# Side-chain edits at a nanobody interface with PemK

The site examined on the growth inhibitor PemK, from Burkholderiaceae, posed a mixed chemical problem. Its loops and strands placed prolines and other nonpolar residues beside arginines and glutamates, so a binder had to cover greasy surface while accommodating charges and exposed backbone.

Target sequence: MDDGIPEAGEVWWVQLAPTMGAEQSGKRPFLVISPKAVNGVIHRVIGVTISRTNHEWQTEIPLSTLPEPCVAQADQIRSVDIEARNAEFRGHKVTEAELESVREAVRPLIGL

Starting nanobody (VHH) sequence: QVQLQESGGGLVQAGGSLRLSCAASGTISNILSDGWYRQAPGKQREWVAGIFRSGTTMYADFVKGRFTISRDNAKNTVFLQMNSLKPEDTAVYYCNRGTEDYDFGEGPWGKGTQVTVSS

Computed backbone of the complex, before any changes:
């Protein structure tokens, strides 16, 4: 936050590389789920993408604090170098309950 | 350019109903979602309900089944049916539209419509 290290529950806009066949060159919202202590040590954050489309999958968690209807995509796990991806914090943070729901949705996807 | 105009607010007694409308003008393609938000004096704007392009709806916990969001694509209009209104529902209600033409959070808001619920 004040030291520029993302905290769990914060939404950061990050520059994602375009994918083949679909061009998405702008910054996209990304929900940080890794703890600040880890983020500050490894200089990368672990998180999930946020989408303005909803497919009614169990891995999609509604978020209530953002300026558009959206879901966190627990199956879209990313490790992001904050500096290399030109990441920007715009002051948005999900609720603690929403963060916990996303973390719980991630657990079975990685065998925990 | 998308422009949004809310209507249907007013003064109602507790237990009453109101139906808000959000008329959108401009292109009707590339719509991702529509949302309703509210802001009471001295408080931050908070989400109330959303409807995605797919038709899937979401509601804030405090709604508890009292409100229903719907969309009429032919009229380019989004509605919020509010039943069993309580004094704590008093706020200015805003609509918002997500489209592919705007980055997340950069799209337009309506000017709002006042809802006042008296005890």
């Amino acid at each position: 936050m004040d030291d520029g290290i993302p905290e769990a529950g914060e939404v950061w806009w990050v520059q994602l590389a375009p994918t083949m066949g679909a061009e998405q060159s702008g910054k996209r919202p990304f929900l940080v789920i890794s703890p600040k202590a880890v983020n500050g040590v490894i200089h990368r954050v672990i998180g999930v993408t946020i989408s303005r489309t909803n497919h009614e999958w169990q891995t999609e968690i509604p978020l209530s604090t953002l300026p558009e209807p959206c879901v966190a995509q627990a199956d879209q796990i990313r490790s992001v170098d904050i500096e290399a991806r030109n990441a920007e914090f715009r002051g948005h943070k999900v609720t603690e309950a929403e963060l916990e729901s996303v973390r719980e949705a991630v657990r079975p996807l990685i065998g925990l | 350019q998308v422009q949004l105009q809310e209507s249907g607010g007013g003064l109602v007694q507790a237990g009453g109903s109101l139906r808000l409308s959000c008329a959108a003008s401009g292109t009707i393609s590339n719509i991702l979602s529509d949302g309703w938000y509210r802001q009471a004096p001295g408080k931050q704007r908070e989400w109330v309900a959303g409807i995605f392009r797919s038709g899937t709806t979401m509601y804030a916990d405090f709604v508890k089944g009292r409100f229903t969001i719907s969309r009429d694509n032919a009229k380019n209009t989004v509605f919020l049916q509010m039943n069993s209104l309580k004094p704590e529902d008093t706020a200015v209600y805003y609509c918002n539209r997500g489209t592919e033409d705007y980055d997340f959070g950069e799209g337009p808001w309506g000017k709002g419509t006042q809802v006042t619920v008296s005890s």

All structures and binding outcomes here were computed, and none was measured. Residues are numbered sequentially along each chain, without an antibody numbering scheme. A script chose the edits, all in the binder, and each variant was compared with the baseline, the best design up to that point.

## The CDR3 and CDR2 contact surfaces

The first variant combined Asn96 to Tyr with Phe104 to Pro, both in CDR3, and was predicted to be a far worse binder. Asn96 had only grazed the target's Pro67, Glu68 and Pro69, whereas Phe104 had nestled among target Trp13, Pro29, Ile50, Arg52, Leu66, Pro67, Glu68 and Cys70. The variant could not be placed reliably on the target. Loss of the aromatic ring was a plausible cause, although crowding by the new tyrosine could also have contributed.

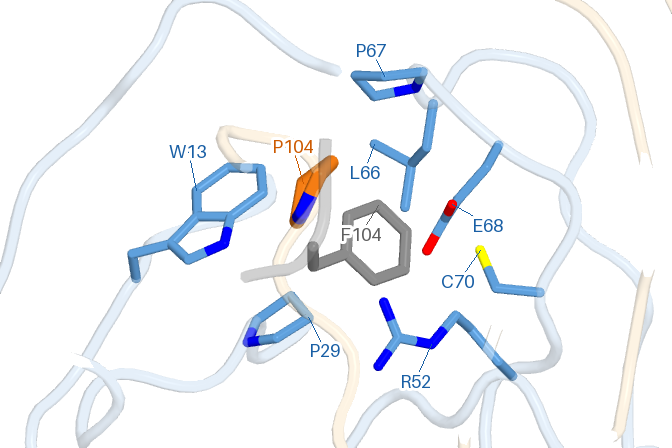
Phe104 to Pro, with the old side chain in gray, the new one in orange, and target residues including Trp13, Pro29 and Leu66 in blue. These views use one predicted model apiece and draw its polar contacts as dashes; the text counts only contacts that most of the models share.

In the model, Met58 to Val appeared to leave binding about the same. This CDR2 methionine had rested against target Pro62 and Pro69, and the shorter valine reached only Pro62. The Pro69 contact therefore seemed dispensable, but with no gain, Met58 stayed.

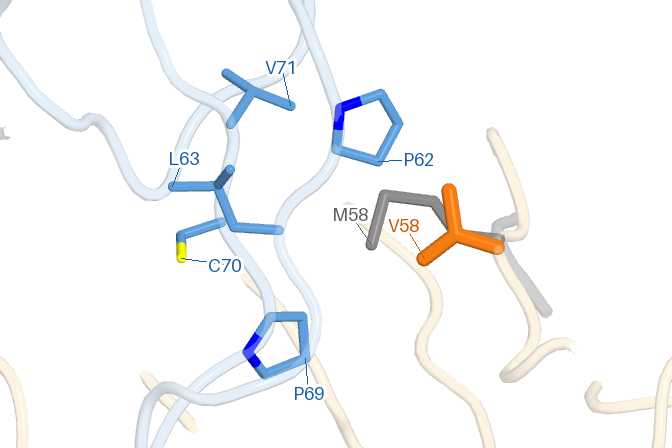
Met58 to Val beside target Pro62 and Pro69.

With Phe52 to Ser in CDR2 and Thr99 to Gln in CDR3, predicted binding deteriorated sharply. Phe52 had covered target Arg52, Asn54, Pro69, Cys70 and Val71, while Thr99 had hydrogen-bonded to target Arg52 through its backbone. No dependable complex emerged. Since glutamine offers the same backbone, the missing ring was the likelier cause, though the edits were not separated.

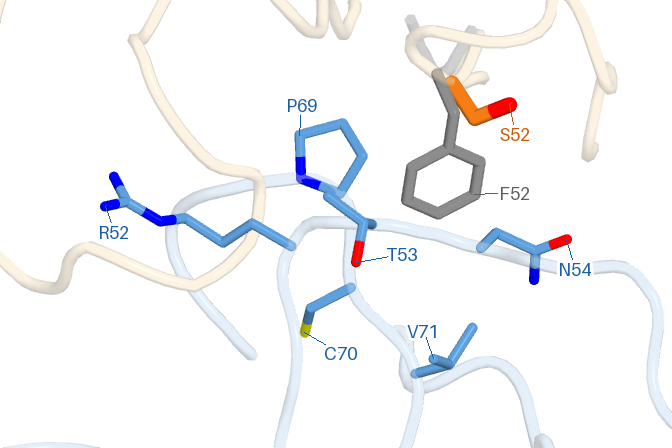
Phe52 to Ser, laid onto the earlier pose, near target Arg52, Asn54 and Pro69.

The Gly98 to Ala variant was predicted to bind better and became the baseline. The CDR3 glycine had scarcely reached target Arg52 and Glu68, whereas alanine sat against Glu68. Its methyl group probably filled a small gap and may also have stiffened the loop.

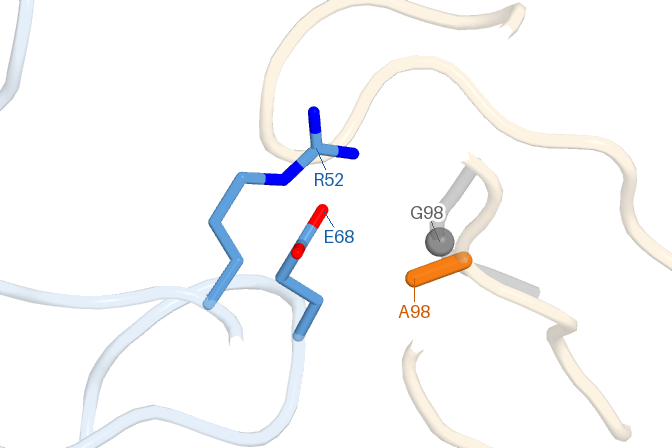
Gly98 to Ala beside target Arg52 and Glu68.

Ser54 to Thr in CDR2 was computed to be a roughly neutral change and was not retained. Both side chains only brushed target Asn54 and Glu56, so the added methyl apparently found nothing to engage.

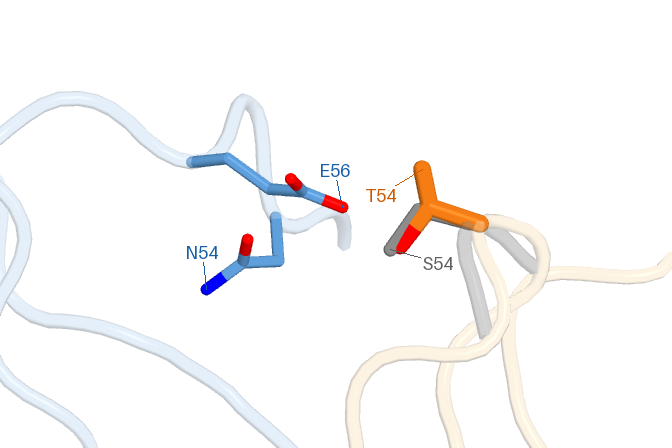
Binder Ser54 to Thr near target Asn54 and Glu56.

As modelled, Gly105 to Leu in CDR3 left the nanobody far worse at binding. Leucine kept the backbone hydrogen bond to target Glu68 and added contact with target Pro67, while binder Phe52 lost touch with target Val71. These small shifts did not explain so large a decline. The loop may have needed a backbone shape that glycine adopts more easily.

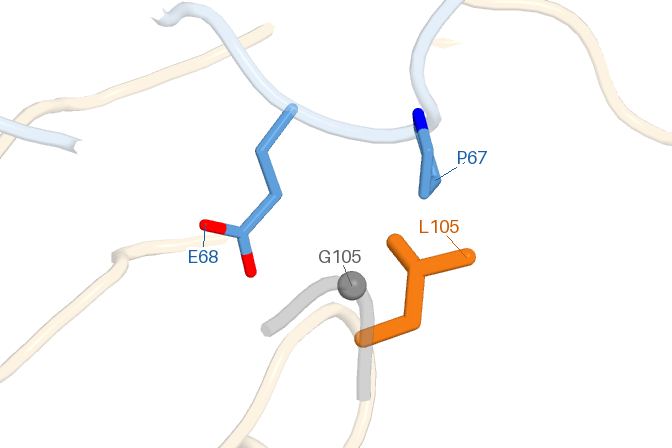
Gly105 to Leu beside target Pro67 and Glu68.

For Leu32 to Gln in CDR1 together with Phe52 to Tyr, predicted binding fell far below the baseline. Leu32 had lain against target Arg52 and Thr53, and Phe52 against target Thr53, Asn54, Pro69, Cys70 and Val71. The variant's position on the target was uncertain. Both edits put polar groups on nonpolar contact surfaces, where burial without a hydrogen-bond partner is costly, and either could have been responsible.

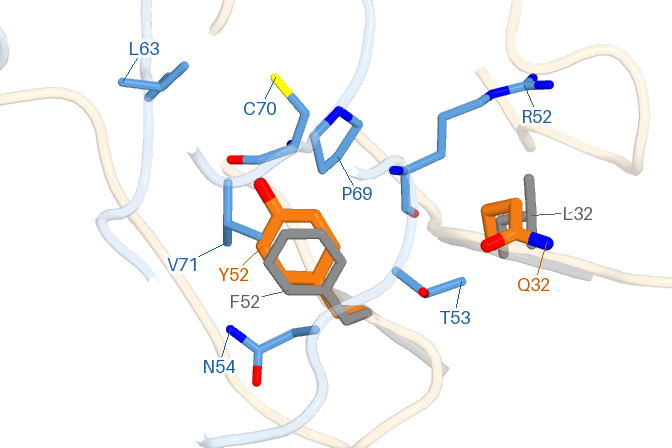
Leu32 to Gln and Phe52 to Tyr, laid onto the earlier pose, near target Arg52, Thr53 and Pro69.

## Around the target's Arg52, Asn54 and Arg90

The variant pairing Ser54 to Asn with Thr99 to Leu was expected to bind better, and both edits entered the baseline. Where serine had made only marginal contact, the binder's new asparagine hydrogen-bonded to the backbone of target Asn54. Leu99 preserved the backbone bond to target Arg52, and binder Asp103 gained a salt bridge with target Arg90. The longer reach of the amide offered one explanation, but neither edit was tested alone.

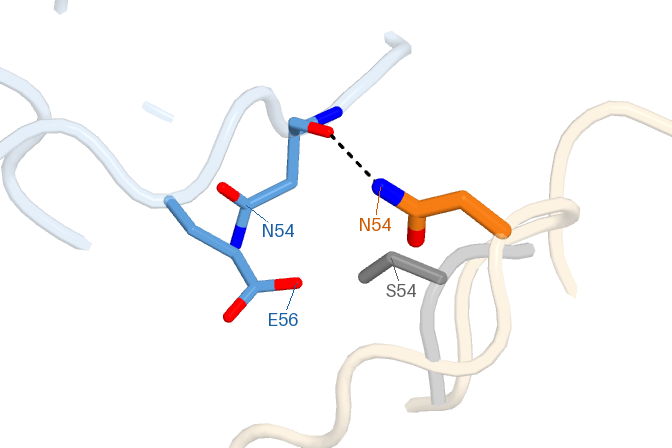
Binder Ser54 to Asn near target Asn54 and Glu56.

Asp103 to Tyr in CDR3 gave what was predicted to be a worse binder. Tyrosine traded the salt bridge for packing against target Trp13 and Arg90 and a hydrogen bond to target Glu88. Binder Thr56 also switched its hydrogen bond from target Glu56 to target Asn54, against which it no longer packed. The new contacts apparently did not repay the lost charge pairing and the CDR2 rearrangement.

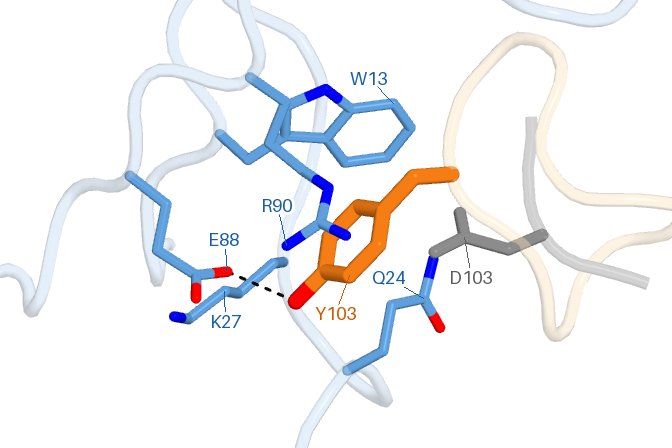
Asp103 to Tyr among target Trp13, Glu88 and Arg90.

In the model, Phe104 to Gly appeared to weaken binding greatly. The ring had been lodged among target Trp13, Pro29, Arg52, Leu66, Glu68 and Cys70, and without it no credible binding arrangement was found. This single edit supported a role for Phe104 as a hydrophobic anchor, although glycine may also have loosened the loop.

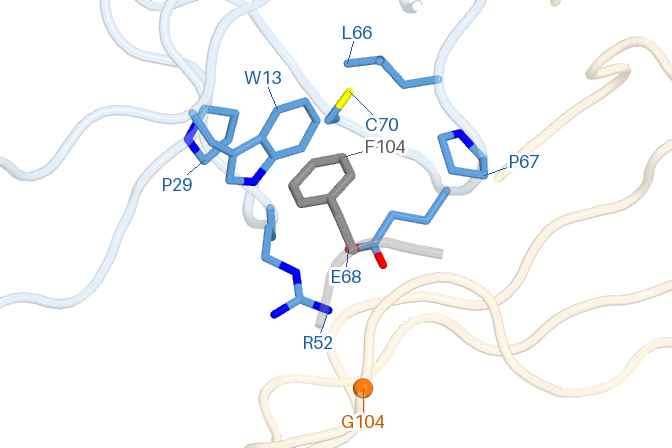
Phe104 to Gly, laid onto the earlier pose, near target Trp13, Pro29 and Leu66.

With Phe52 to Trp, computed binding deteriorated relative to the baseline. Tryptophan kept the contacts with target Thr53, Asn54, Pro69 and Cys70, and replaced packing against target Arg52 with a hydrogen bond to its backbone. However, binder Asp103 lost its salt bridge with target Arg90. The larger ring may have shifted how the nanobody sat.

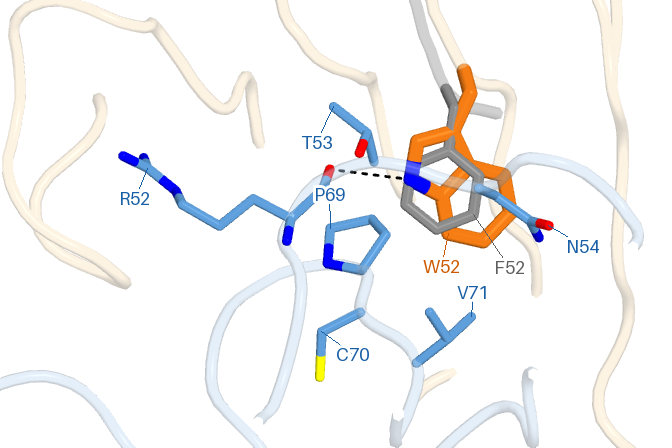
Phe52 to Trp beside target Arg52, Thr53, Asn54 and Pro69.

The Leu99 to Met variant brought no predicted gain or loss, and leucine stayed. Both residues bonded to target Arg52 through the backbone, which probably made the choice between these side chains unimportant.

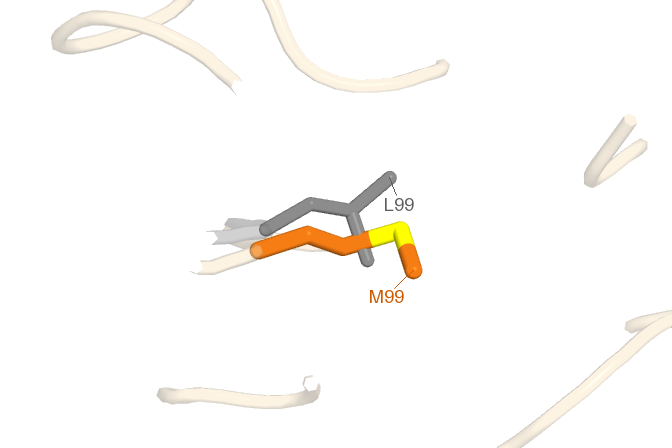
Leu99 to Met, with no target residue close enough to be drawn.

## CDR1 and CDR3 near the target's Glu68 and Pro69

Asp34 to Leu in CDR1 was predicted to make a far worse binder. Aspartate had only skimmed target Pro69, yet the variant could not be positioned with any certainty. That slight contact did not account for the result. Asp34 may instead have supported the nanobody's own loop structure.

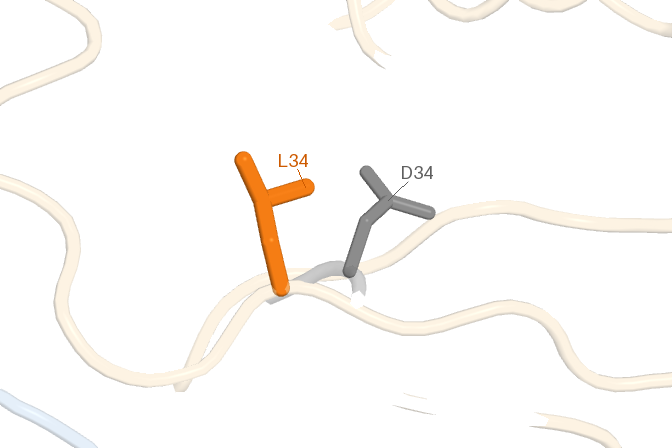
Asp34 to Leu, with no target residue near enough to appear.

As modelled, Ala98 to Leu combined with Asp103 to Asn left binding much poorer. Ala98 had fitted against target Glu68 and Asp103 had paired with target Arg90, but the variant yielded no trustworthy complex. Leucine may have overfilled a space suited to a methyl group, while asparagine removed the negative charge. Their effects could not be separated.

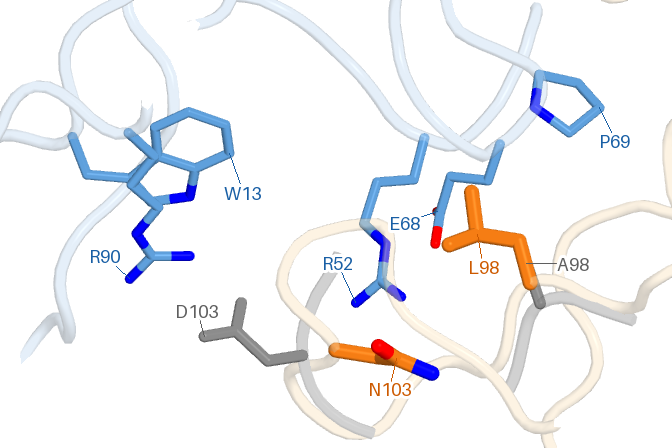
Ala98 to Leu and Asp103 to Asn, laid onto the earlier pose, near target Glu68 and Arg90.

## The target loop from Arg52 to Glu56

For Tyr102 to Phe in CDR3, predicted binding remained essentially unchanged, and tyrosine was retained. The backbone hydrogen bond to target Arg52 persisted, suggesting that the hydroxyl contributed little.

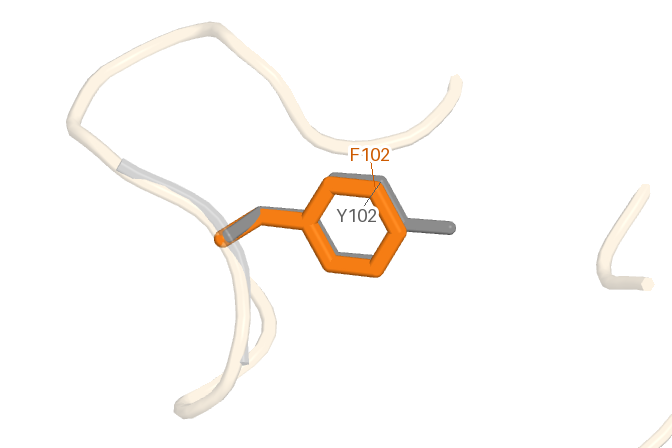
Tyr102 to Phe, with no target residue within drawing range.

The Thr56 to Ser variant was predicted to bind better and was carried forward. This CDR2 threonine had leaned on target Asn54 and Glu56 and hydrogen-bonded to Glu56. Serine still touched Glu56 but directed its hydrogen bond to target Asn54. Removing the methyl may have let the hydroxyl settle more comfortably. The change of partner alone was no guarantee, since it had also accompanied the unfavorable Asp103 to Tyr edit.

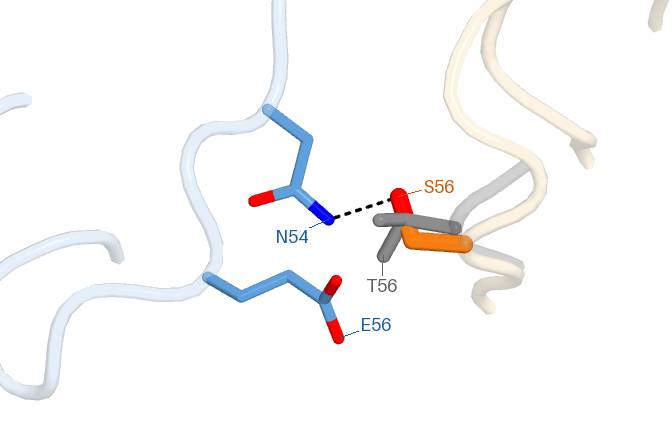
Binder Thr56 to Ser beside target Asn54 and Glu56.

Glu100 to Lys in CDR3 was computed to give a worse binder. Glutamate had hardly contacted target Arg52, whereas Lys100 formed a backbone hydrogen bond to it and a salt bridge with target Glu23. Elsewhere, binder Ser33 lost contact with target Pro69, and binder Ala98 with target Glu68. The binder's framework Tyr37 exchanged its bond to the Glu68 backbone for another to that residue and gained packing against Glu68 and Pro69. The new charge pair may have come at the cost of a poorer fit along that loop.

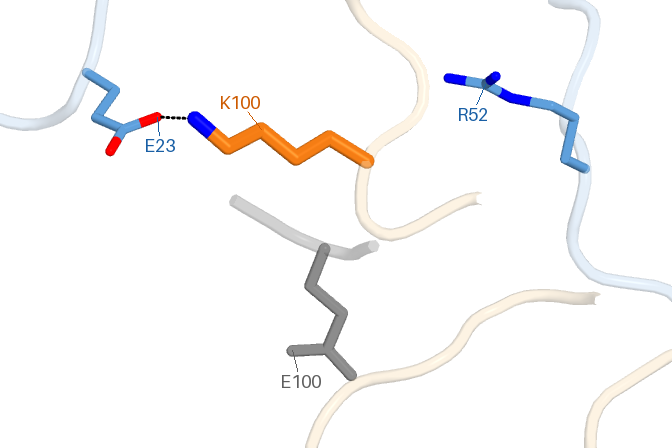
Glu100 to Lys near target Glu23 and Arg52, with the old binder laid onto the new pose.

In the model, Glu100 to Lys together with Tyr102 to Val left binding no better or worse, and neither edit was adopted. This time lysine, like the original glutamate, only grazed target Arg52 and formed no salt bridge. Val102 kept the backbone bond to Arg52. In the binder's framework, Tyr37 gained a hydrogen bond to the backbone of target Leu66, and Trp109 met target Pro67. Valine seemed to offset the cost of lysine alone, perhaps by changing how CDR3 settled.

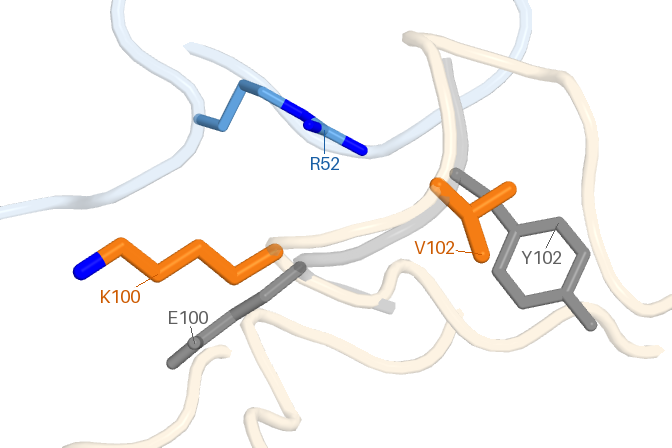
Glu100 to Lys and Tyr102 to Val near target Arg52.

## The whole interface

The best design carried Ser54 to Asn, Thr56 to Ser, Gly98 to Ala and Thr99 to Leu. It was predicted to bind far better than the starting nanobody, and its interface was modelled with confidence.

Final sequence: QVQLQESGGGLVQAGGSLRLSCAASGTISNILSDGWYRQAPGKQREWVAGIFRNGSTMYADFVKGRFTISRDNAKNTVFLQMNSLKPEDTAVYYCNRALEDYDFGEGPWGKGTQVTVSS

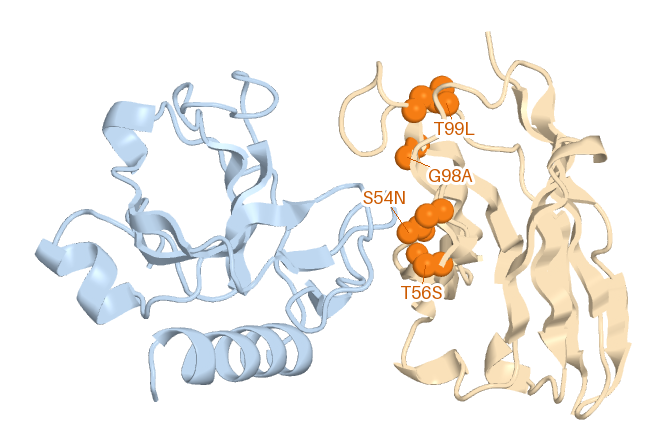
The final complex, with the target in pale blue, the binder in pale orange, and side chains that differ from the start as orange spheres.

The predictions favored a binder built around phenylalanine at positions 104 and 52, the former against target Trp13, Pro29 and Leu66, and the latter spanning the target loops that carry Arg52 and Pro69. Around these rings, they favored a small alanine at 98 against target Glu68, an aspartate at 103 facing target Arg90, and compact hydrogen-bonding residues toward target Asn54: serine at 56 and, less certainly, asparagine at 54. Binder positions 99 and 102 held target Arg52 through their backbones and tolerated some side-chain variation, as did position 58 beside target Pro62.

The predictions argued against removing either ring, enlarging the one at 52, or placing leucine at binder Gly105 or Asp34. Paired edits also cast doubt on bulk at 96 and 98 and on added polarity at 32 and 52. Tyrosine at 103 and lysine alone at 100 were disfavored despite making new contacts, which suggested that this site is best served by modest edits that preserve the existing fit.